Reading an antibody interface with a DUF4878 protein

The target, a DUF4878 domain-containing protein from an Acidobacteriota bacterium: MLVMLALLAPAGDAAGPDLQSSTATESADQTAIRKVIGDYAKAIENKDLDLFKAVKPSLSADEERRARTAFASIQSQVVKITFLSIDVKEHQAVVKVTRRDTINGSIPGAFPQTFNMSKGRTGWVIDEIGR

The starting antibody Fv: VH: DVQLQESGPSLVKPSQTLSLTCSVTGDSVTNRWWSWIRKFPGNRLEYMGYVMKDGDTYYNPSLKSRISITRDTSKNQYYLDLNSVTTEDTATYYCANLNLDYWGQGTLVTVSA VL: DIVLTQSPATLSVTPGNSVSLSCRASQSVGFLLHWYQQKSHESPRLLIKFVLQLQSGIPSRFSGSGSGTDFTLSINSVETEDFGMYFCQQTDEEPSTFGGGTKLEIK

A model of the two together, with the target as the first chain:
Amino acid sequence: MLVMLALLAPAGDAAGPDLQSSTATESADQTAIRKVIGDYAKAIENKDLDLFKAVKPSLSADEERRARTAFASIQSQVVKITFLSIDVKEHQAVVKVTRRDTINGSIPGAFPQTFNMSKGRTGWVIDEIGR
Amino acid sequence: DVQLQESGPSLVKPSQTLSLTCSVTGDSVTNRWWSWIRKFPGNRLEYMGYVMKDGDTYYNPSLKSRISITRDTSKNQYYLDLNSVTTEDTATYYCANLNLDYWGQGTLVTVSA
Amino acid sequence: DIVLTQSPATLSVTPGNSVSLSCRASQSVGFLLHWYQQKSHESPRLLIKFVLQLQSGIPSRFSGSGSGTDFTLSINSVETEDFGMYFCQQTDEEPSTFGGGTKLEIK
Repeated sequence: MLVMLALLAPAGDAAGPDLQSSTATESADQTAIRKVIGDYAKAIENKDLDLFKAVKPSLSADEERRARTAFASIQSQVVKITFLSIDVKEHQAVVKVTRRDTINGSIPGAFPQTFNMSKGRTGWVIDEIGR
Repeated sequence: DVQLQESGPSLVKPSQTLSLTCSVTGDSVTNRWWSWIRKFPGNRLEYMGYVMKDGDTYYNPSLKSRISITRDTSKNQYYLDLNSVTTEDTATYYCANLNLDYWGQGTLVTVSA
Repeated sequence: DIVLTQSPATLSVTPGNSVSLSCRASQSVGFLLHWYQQKSHESPRLLIKFVLQLQSGIPSRFSGSGSGTDFTLSINSVETEDFGMYFCQQTDEEPSTFGGGTKLEIK
């Protein structure tokens, strides 16, 4: 779970506020959310702790250490995210995905992740990552 | 290839500090993360802690403030200090890298009055 | 701490036969489960990382499977050099923990 469920990343380039219609606003929010979760995957693939902290600014010292340990223990990691649902309510979102990693050229399997996200003045960020 | 060798006392008295050295060859001690593991009588293995490339450490909470892991880059060594030992600290001690694919040969340390 | 329970504690096998060794975790560890062999008077040897990744120099008769809480090390056609202790290890949560081991011995 340390590498797969609890890994956290700095915030990506989340989209700014969208003042379009409610359907267009939800579509713009979904696009921004996909970008942030894409940056989370990129942070893992590139072992980029700064990007990791950007997508999840609430990263604790223990979570950071676990990320550093995972980055040091894995030679190569490719993260494939498949979105199952993006449920946006005002400035909060719950995102459910299936994640499949390639670890050192092998695929040990797929697993679910749930992202609890919020939108602040600078865009969407990940607050918590669960199963 | 990387090689590790433990050295230190084989007998330590209760309440003393157990001090072990791991000599690293084939790589710089600053280029990897390094671990200490011990094996108790009865085949129970315990992960004691590690030192990162930048010198930060992690220690198993079961050892709390008794454990210290340090490095000496000029000697290419890293160290284990375990304070206030008891007979329950009798074990074979191993140095190893983070991923545990390189191990020293192990050194048996007996804690006896 | 995550407890890893290995079974059986001792497994007697005639060389040439195949065996499976079990490791069960007290909670899911995903794929962060690794296998080691330790022969008498030797250091542990890493066999398999991340459930299924056979390490360099390890014979192909060794393989790993499982996920989450239930993991298996399989040895196809056991050879006399395979006898010894086998340990699983999780690295999902700190502190990393090991199973109690399975002794593989000649029948």

The site includes a helical stretch, where the target's Arg65, Arg68, Thr69, Ala72 and Ser73 face mainly the heavy chain. The light chain meets Val3, Ile74 and a strand and loop running from Ile103 to Pro108.

Binder residues carry H: or L: for the heavy or light chain, target residues have no prefix, and numbering is sequential along each chain. Every structure and binding effect here is a model prediction rather than an experimental finding. Each mutant is compared with the template, the best design so far.

Does L:Phe31Tyr favour binding or disfavour it?

Prediction: Neither, it seems. In CDR-L1, the phenylalanine rests against Ile103 and Pro108. Tyrosine keeps those contacts, reaches Phe111 and hydrogen bonds to Asp101. A hydroxyl must give up water to make such a bond, which may cancel the gain. The template stays as it is.

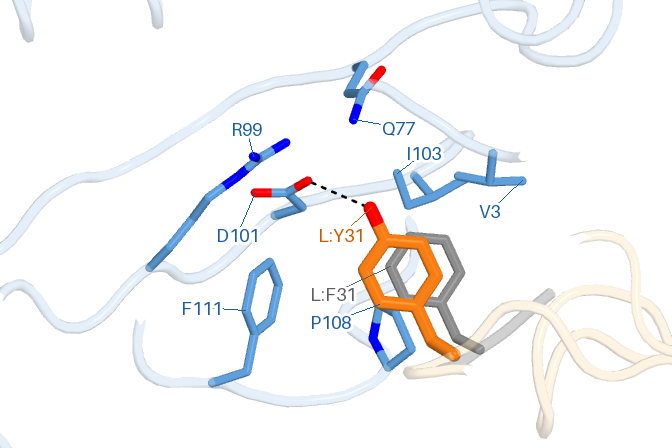
L:Phe31Tyr, with the old side chain in gray, the new one in orange and target residues including Asp101, Ile103, Pro108 and Phe111 in blue. Each close-up shows one of several predicted models, with close polar atoms joined by dashes; the discussion ignores those that don't recur across predictions.

What verdict would you give H:Asn99Pro for binding the target?

Prediction: Very unfavourable; binding drops sharply. This CDR-H3 asparagine lies against Ser73 and hydrogen bonds to its backbone. The mutant cannot be placed reliably on the target, so there are no new contacts to read. Proline restricts the backbone and may distort the loop. The asparagine stays.

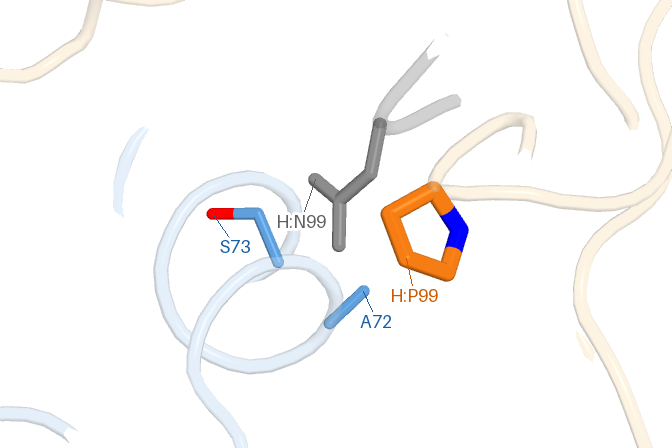
H:Asn99Pro beside the target's Ala72 and Ser73.

Assuming the L:Leu32Phe mutant were built, would it beat the template at binding the target?

Prediction: Most likely, yes. Leucine at this CDR-L1 position touches Val3, whereas phenylalanine settles against Ala70 and Ile74. The larger, flat side chain plausibly fills this nonpolar space better. The mutation is carried forward into the template.

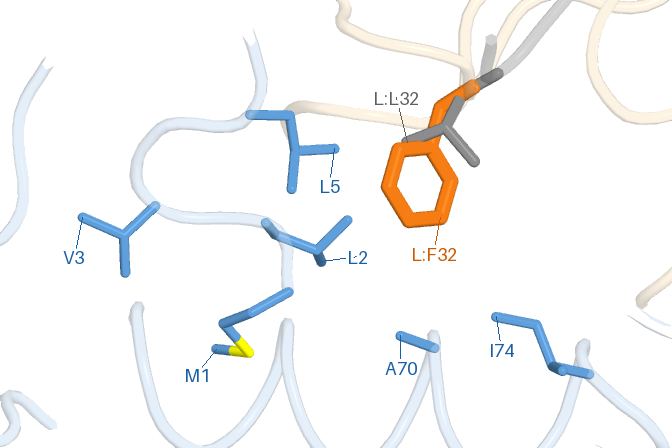
L:Leu32Phe among the target's Val3, Leu5, Ala70 and Ile74.

If the template acquires H:Tyr58Arg, which direction does binding move?

Prediction: Downward, most likely. The CDR-H2 tyrosine leans on Arg65. With arginine there, the binder adopts a different pose, and the new side chain only grazes Lys89 and Gln92. An aromatic ring is a good neighbour for the target's arginine, while another positive charge probably repels it. The tyrosine stays.

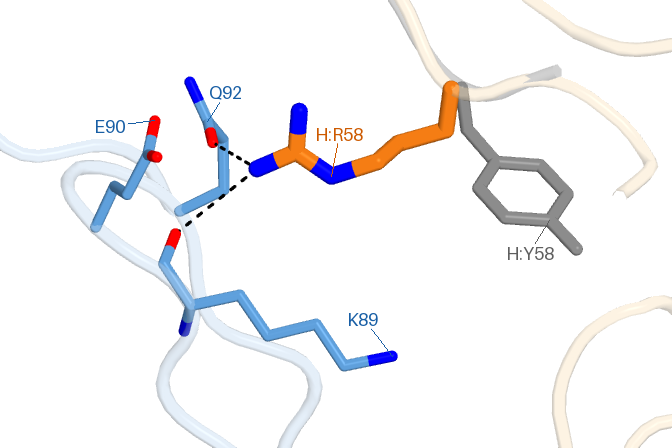
H:Tyr58Arg near the target's Lys89, Glu90 and Gln92, with the old binder laid onto the new pose.

Does H:Leu98Ile help binding or hinder it?

Prediction: Hinders it. Leucine in CDR-H3 covers Ala72 and Ser73, but isoleucine meets Thr69 instead. H:Asn99 loses its hydrogen bond to Ser73 and L:Phe32 leaves Ala70, although H:Tyr50 gains contact with Arg65. These side chains are isomers, so the likely cause is shape: isoleucine branches closer to the backbone. The template keeps leucine.

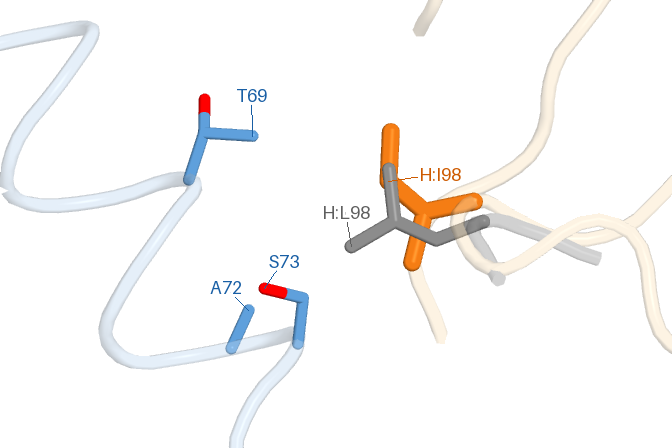
H:Leu98Ile with the target's Thr69, Ala72 and Ser73.

What is your verdict on H:Trp33Phe?

Prediction: Favourable; binding goes up. Either ring at this CDR-H1 position sits against Arg68, Thr69 and Ala72, so the differences lie nearby. H:Tyr50 gains a hydrogen bond to Arg65, and both it and H:Leu98 now press on Thr69, while L:Phe32 loses Ala70. The smaller ring may let its neighbours draw closer to the helix. This mutant becomes the template.

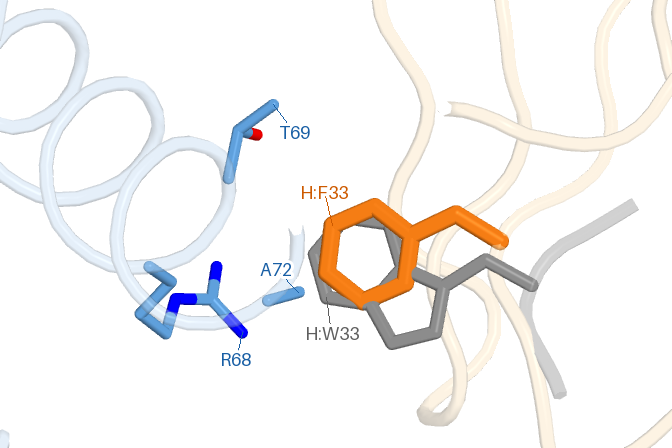
H:Trp33Phe with the target's Arg68, Thr69 and Ala72.

Would a mutant carrying L:Gly30Ile bind better than the template?

Prediction: Most likely, yes. Glycine at this CDR-L1 position makes no lasting contact, while isoleucine reaches Phe111 and Arg131. A salt bridge between L:Glu94 and Arg66 disappears, but the newly covered surface apparently outweighs it. The isoleucine joins the template.

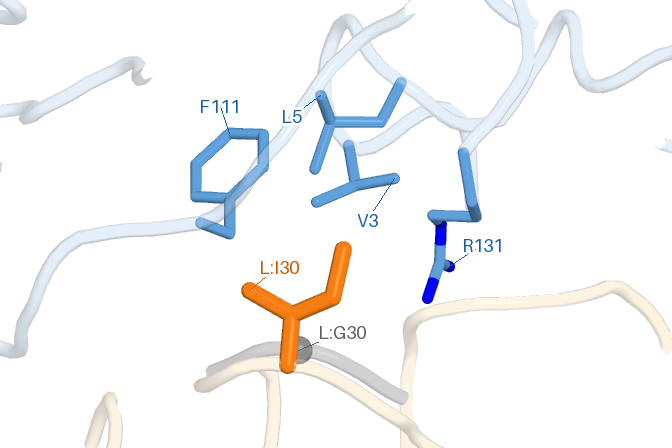
L:Gly30Ile among the target's Val3, Leu5, Phe111 and Arg131.

Suppose this updated template acquires H:Asn99Pro. Which way does binding move?

Prediction: Downward, most likely. This time there is a pose to inspect, and proline touches Ser73 without the asparagine's hydrogen bond. Its neighbour H:Leu98 comes away from Ala72 and Ser73, and H:Met52 from Arg68. Such spreading losses fit the idea that proline reshapes the loop. The mutation is dropped.

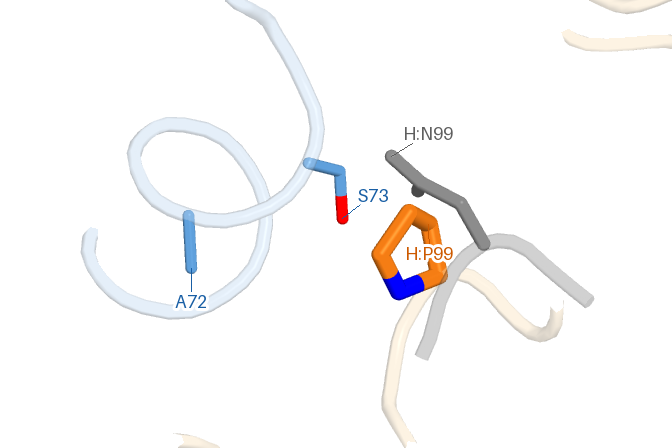
H:Asn99Pro in the updated template, beside the target's Ala72 and Ser73.

Does H:Asn99Ile favour binding or disfavour it?

Prediction: Neither, it seems. Isoleucine also stays against Ser73 and gives up the hydrogen bond, yet the neighbouring contacts survive. That suggests the bond is replaceable, and that proline's cost comes from its effect on the backbone. With nothing gained, the template retains asparagine.

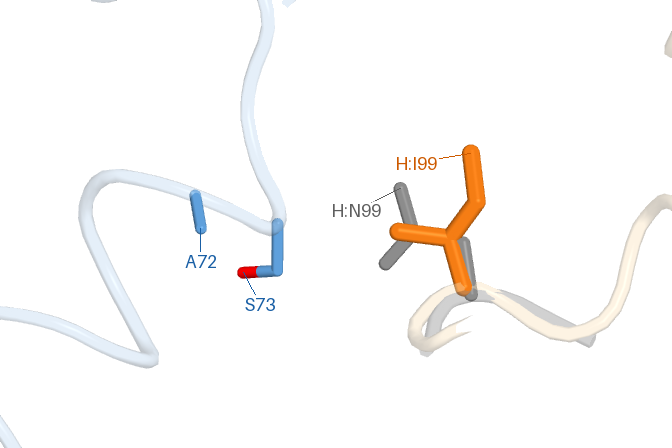
H:Asn99Ile beside the target's Ala72 and Ser73.

How would you judge H:Tyr50Arg for binding the target?

Prediction: Unfavourable; binding goes down. This CDR-H2 tyrosine hydrogen bonds to Arg65 and Thr69. Arginine still touches Thr69 but makes neither bond, and presumably brings unwelcome positive charge toward Arg65. H:Met52 also loses Arg68 and L:Phe31 loses Gly109. L:Glu94 is no longer close to the like charge of Asp62, but that seems too little compensation. The tyrosine stays.

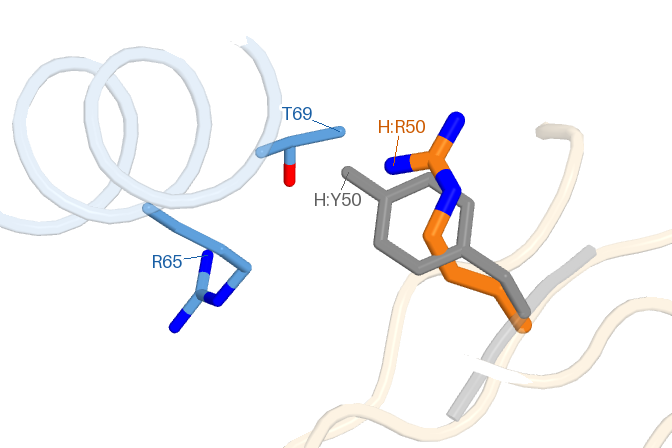
H:Tyr50Arg with the target's Arg65 and Thr69.

If L:Phe31Tyr were built now, with both adjacent residues changed, would it beat the template?

Prediction: Probably not; they would be even. Phenylalanine now lies against Asp101, Ile103, Pro108, Gly109 and Phe111. Tyrosine covers much the same patch and hydrogen bonds to Asp101, while L:Glu94 regains its salt bridge with Arg66. Added polar contacts again bring no clear predicted benefit, and the template is unchanged.

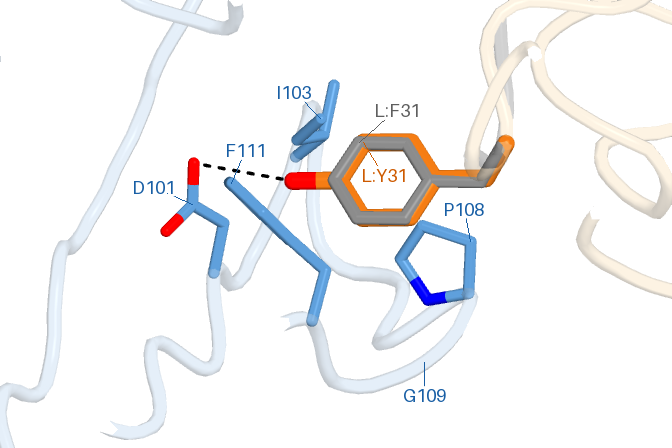
L:Phe31Tyr with the target's Asp101, Ile103, Pro108, Gly109 and Phe111.

Imagine the template takes on L:Phe31Arg. Where does binding go?

Prediction: Steeply downward, most likely. Arginine could in principle pair with Asp101, but the rest of the patch under the phenylalanine is largely nonpolar. No trustworthy pose emerges, so we can only infer that trading the ring for a charge is costly here. The mutant is set aside.

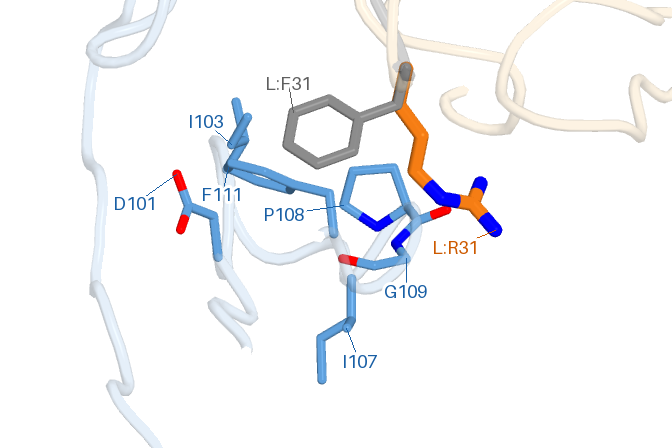
L:Phe31Arg laid onto the template's pose, near the target's Asp101, Ile103, Pro108 and Phe111.

Does L:Phe31Lys work for binding or against it?

Prediction: Strongly against it. Again the mutant's placement is too uncertain for contacts to explain the result. Lysine is flexible and charged, and probably cannot replace a flat ring against Ile103, Pro108 and Phe111. Since tyrosine is tolerated, this position appears to prefer an aromatic side chain. Phenylalanine remains.

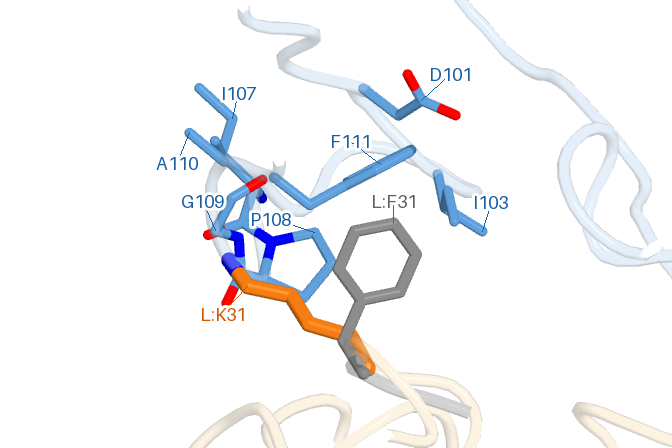
L:Phe31Lys laid onto the template's pose, near the target's Asp101, Ile103, Pro108 and Phe111.

What verdict would you give L:Ile30Val?

Prediction: Neutral; binding is flat. The shorter valine keeps isoleucine's contact with Phe111 and lets go of Arg131, while the salt bridge from L:Glu94 to Arg66 returns. Either these changes offset each other, or reaching Phe111 is what chiefly matters. The template keeps isoleucine.

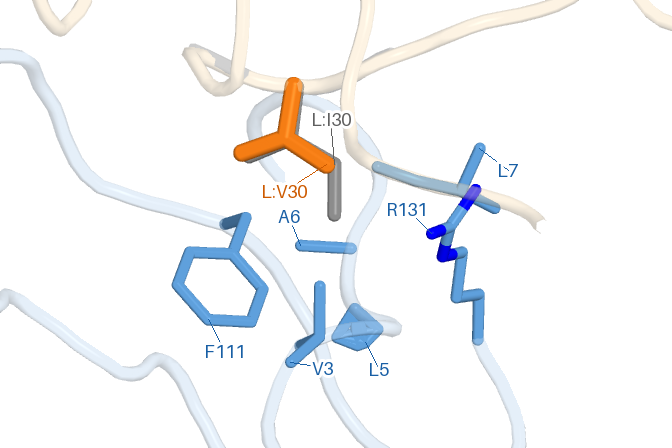
L:Ile30Val among the target's Val3, Leu5, Phe111 and Arg131.

The best design overall combines H:Trp33Phe, L:Gly30Ile and L:Leu32Phe. It is predicted to bind far better than the starting Fv, and its interface is modelled with confidence.

Its sequence: VH: DVQLQESGPSLVKPSQTLSLTCSVTGDSVTNRFWSWIRKFPGNRLEYMGYVMKDGDTYYNPSLKSRISITRDTSKNQYYLDLNSVTTEDTATYYCANLNLDYWGQGTLVTVSA VL: DIVLTQSPATLSVTPGNSVSLSCRASQSVIFFLHWYQQKSHESPRLLIKFVLQLQSGIPSRFSGSGSGTDFTLSINSVETEDFGMYFCQQTDEEPSTFGGGTKLEIK

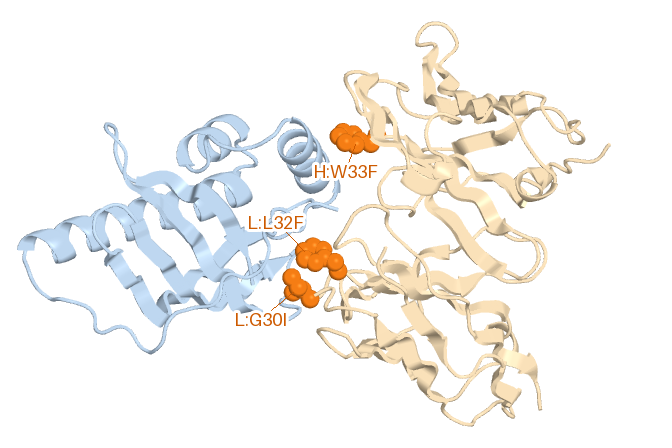
The whole final complex, with the target in pale blue, the binder in pale orange and the side chains that differ from the start as orange spheres.

What, then, does this target want from a binder? Along the helix, the predictions favour aromatic and well-fitted nonpolar side chains: H:Phe33 over tryptophan, H:Leu98 over isoleucine, and H:Tyr50 and H:Tyr58 beside Arg65. H:Asn99 can give way to isoleucine. Acidic residues meet the target's arginines, with H:Asp54 and H:Asp56 at Arg68, L:Glu94 at Arg65 and L:Asp92 at Arg131, though no mutant tests them. The contacts of L:Phe50 and L:Gln53 around Ile103 are likewise untested.

In CDR-L1, the predictions favour a hydrophobic run: isoleucine or valine at L:30 against Phe111, phenylalanine or tyrosine at L:31 over Ile103 and Pro108, and phenylalanine at L:32. That last ring ends up against Val3, so its benefit cannot be tied firmly to any one partner. They disfavour arginine at H:50 or H:58, arginine or lysine at L:31, and proline at H:99. On this surface, a close fit appears to count for more than an extra hydrogen bond or salt bridge alone.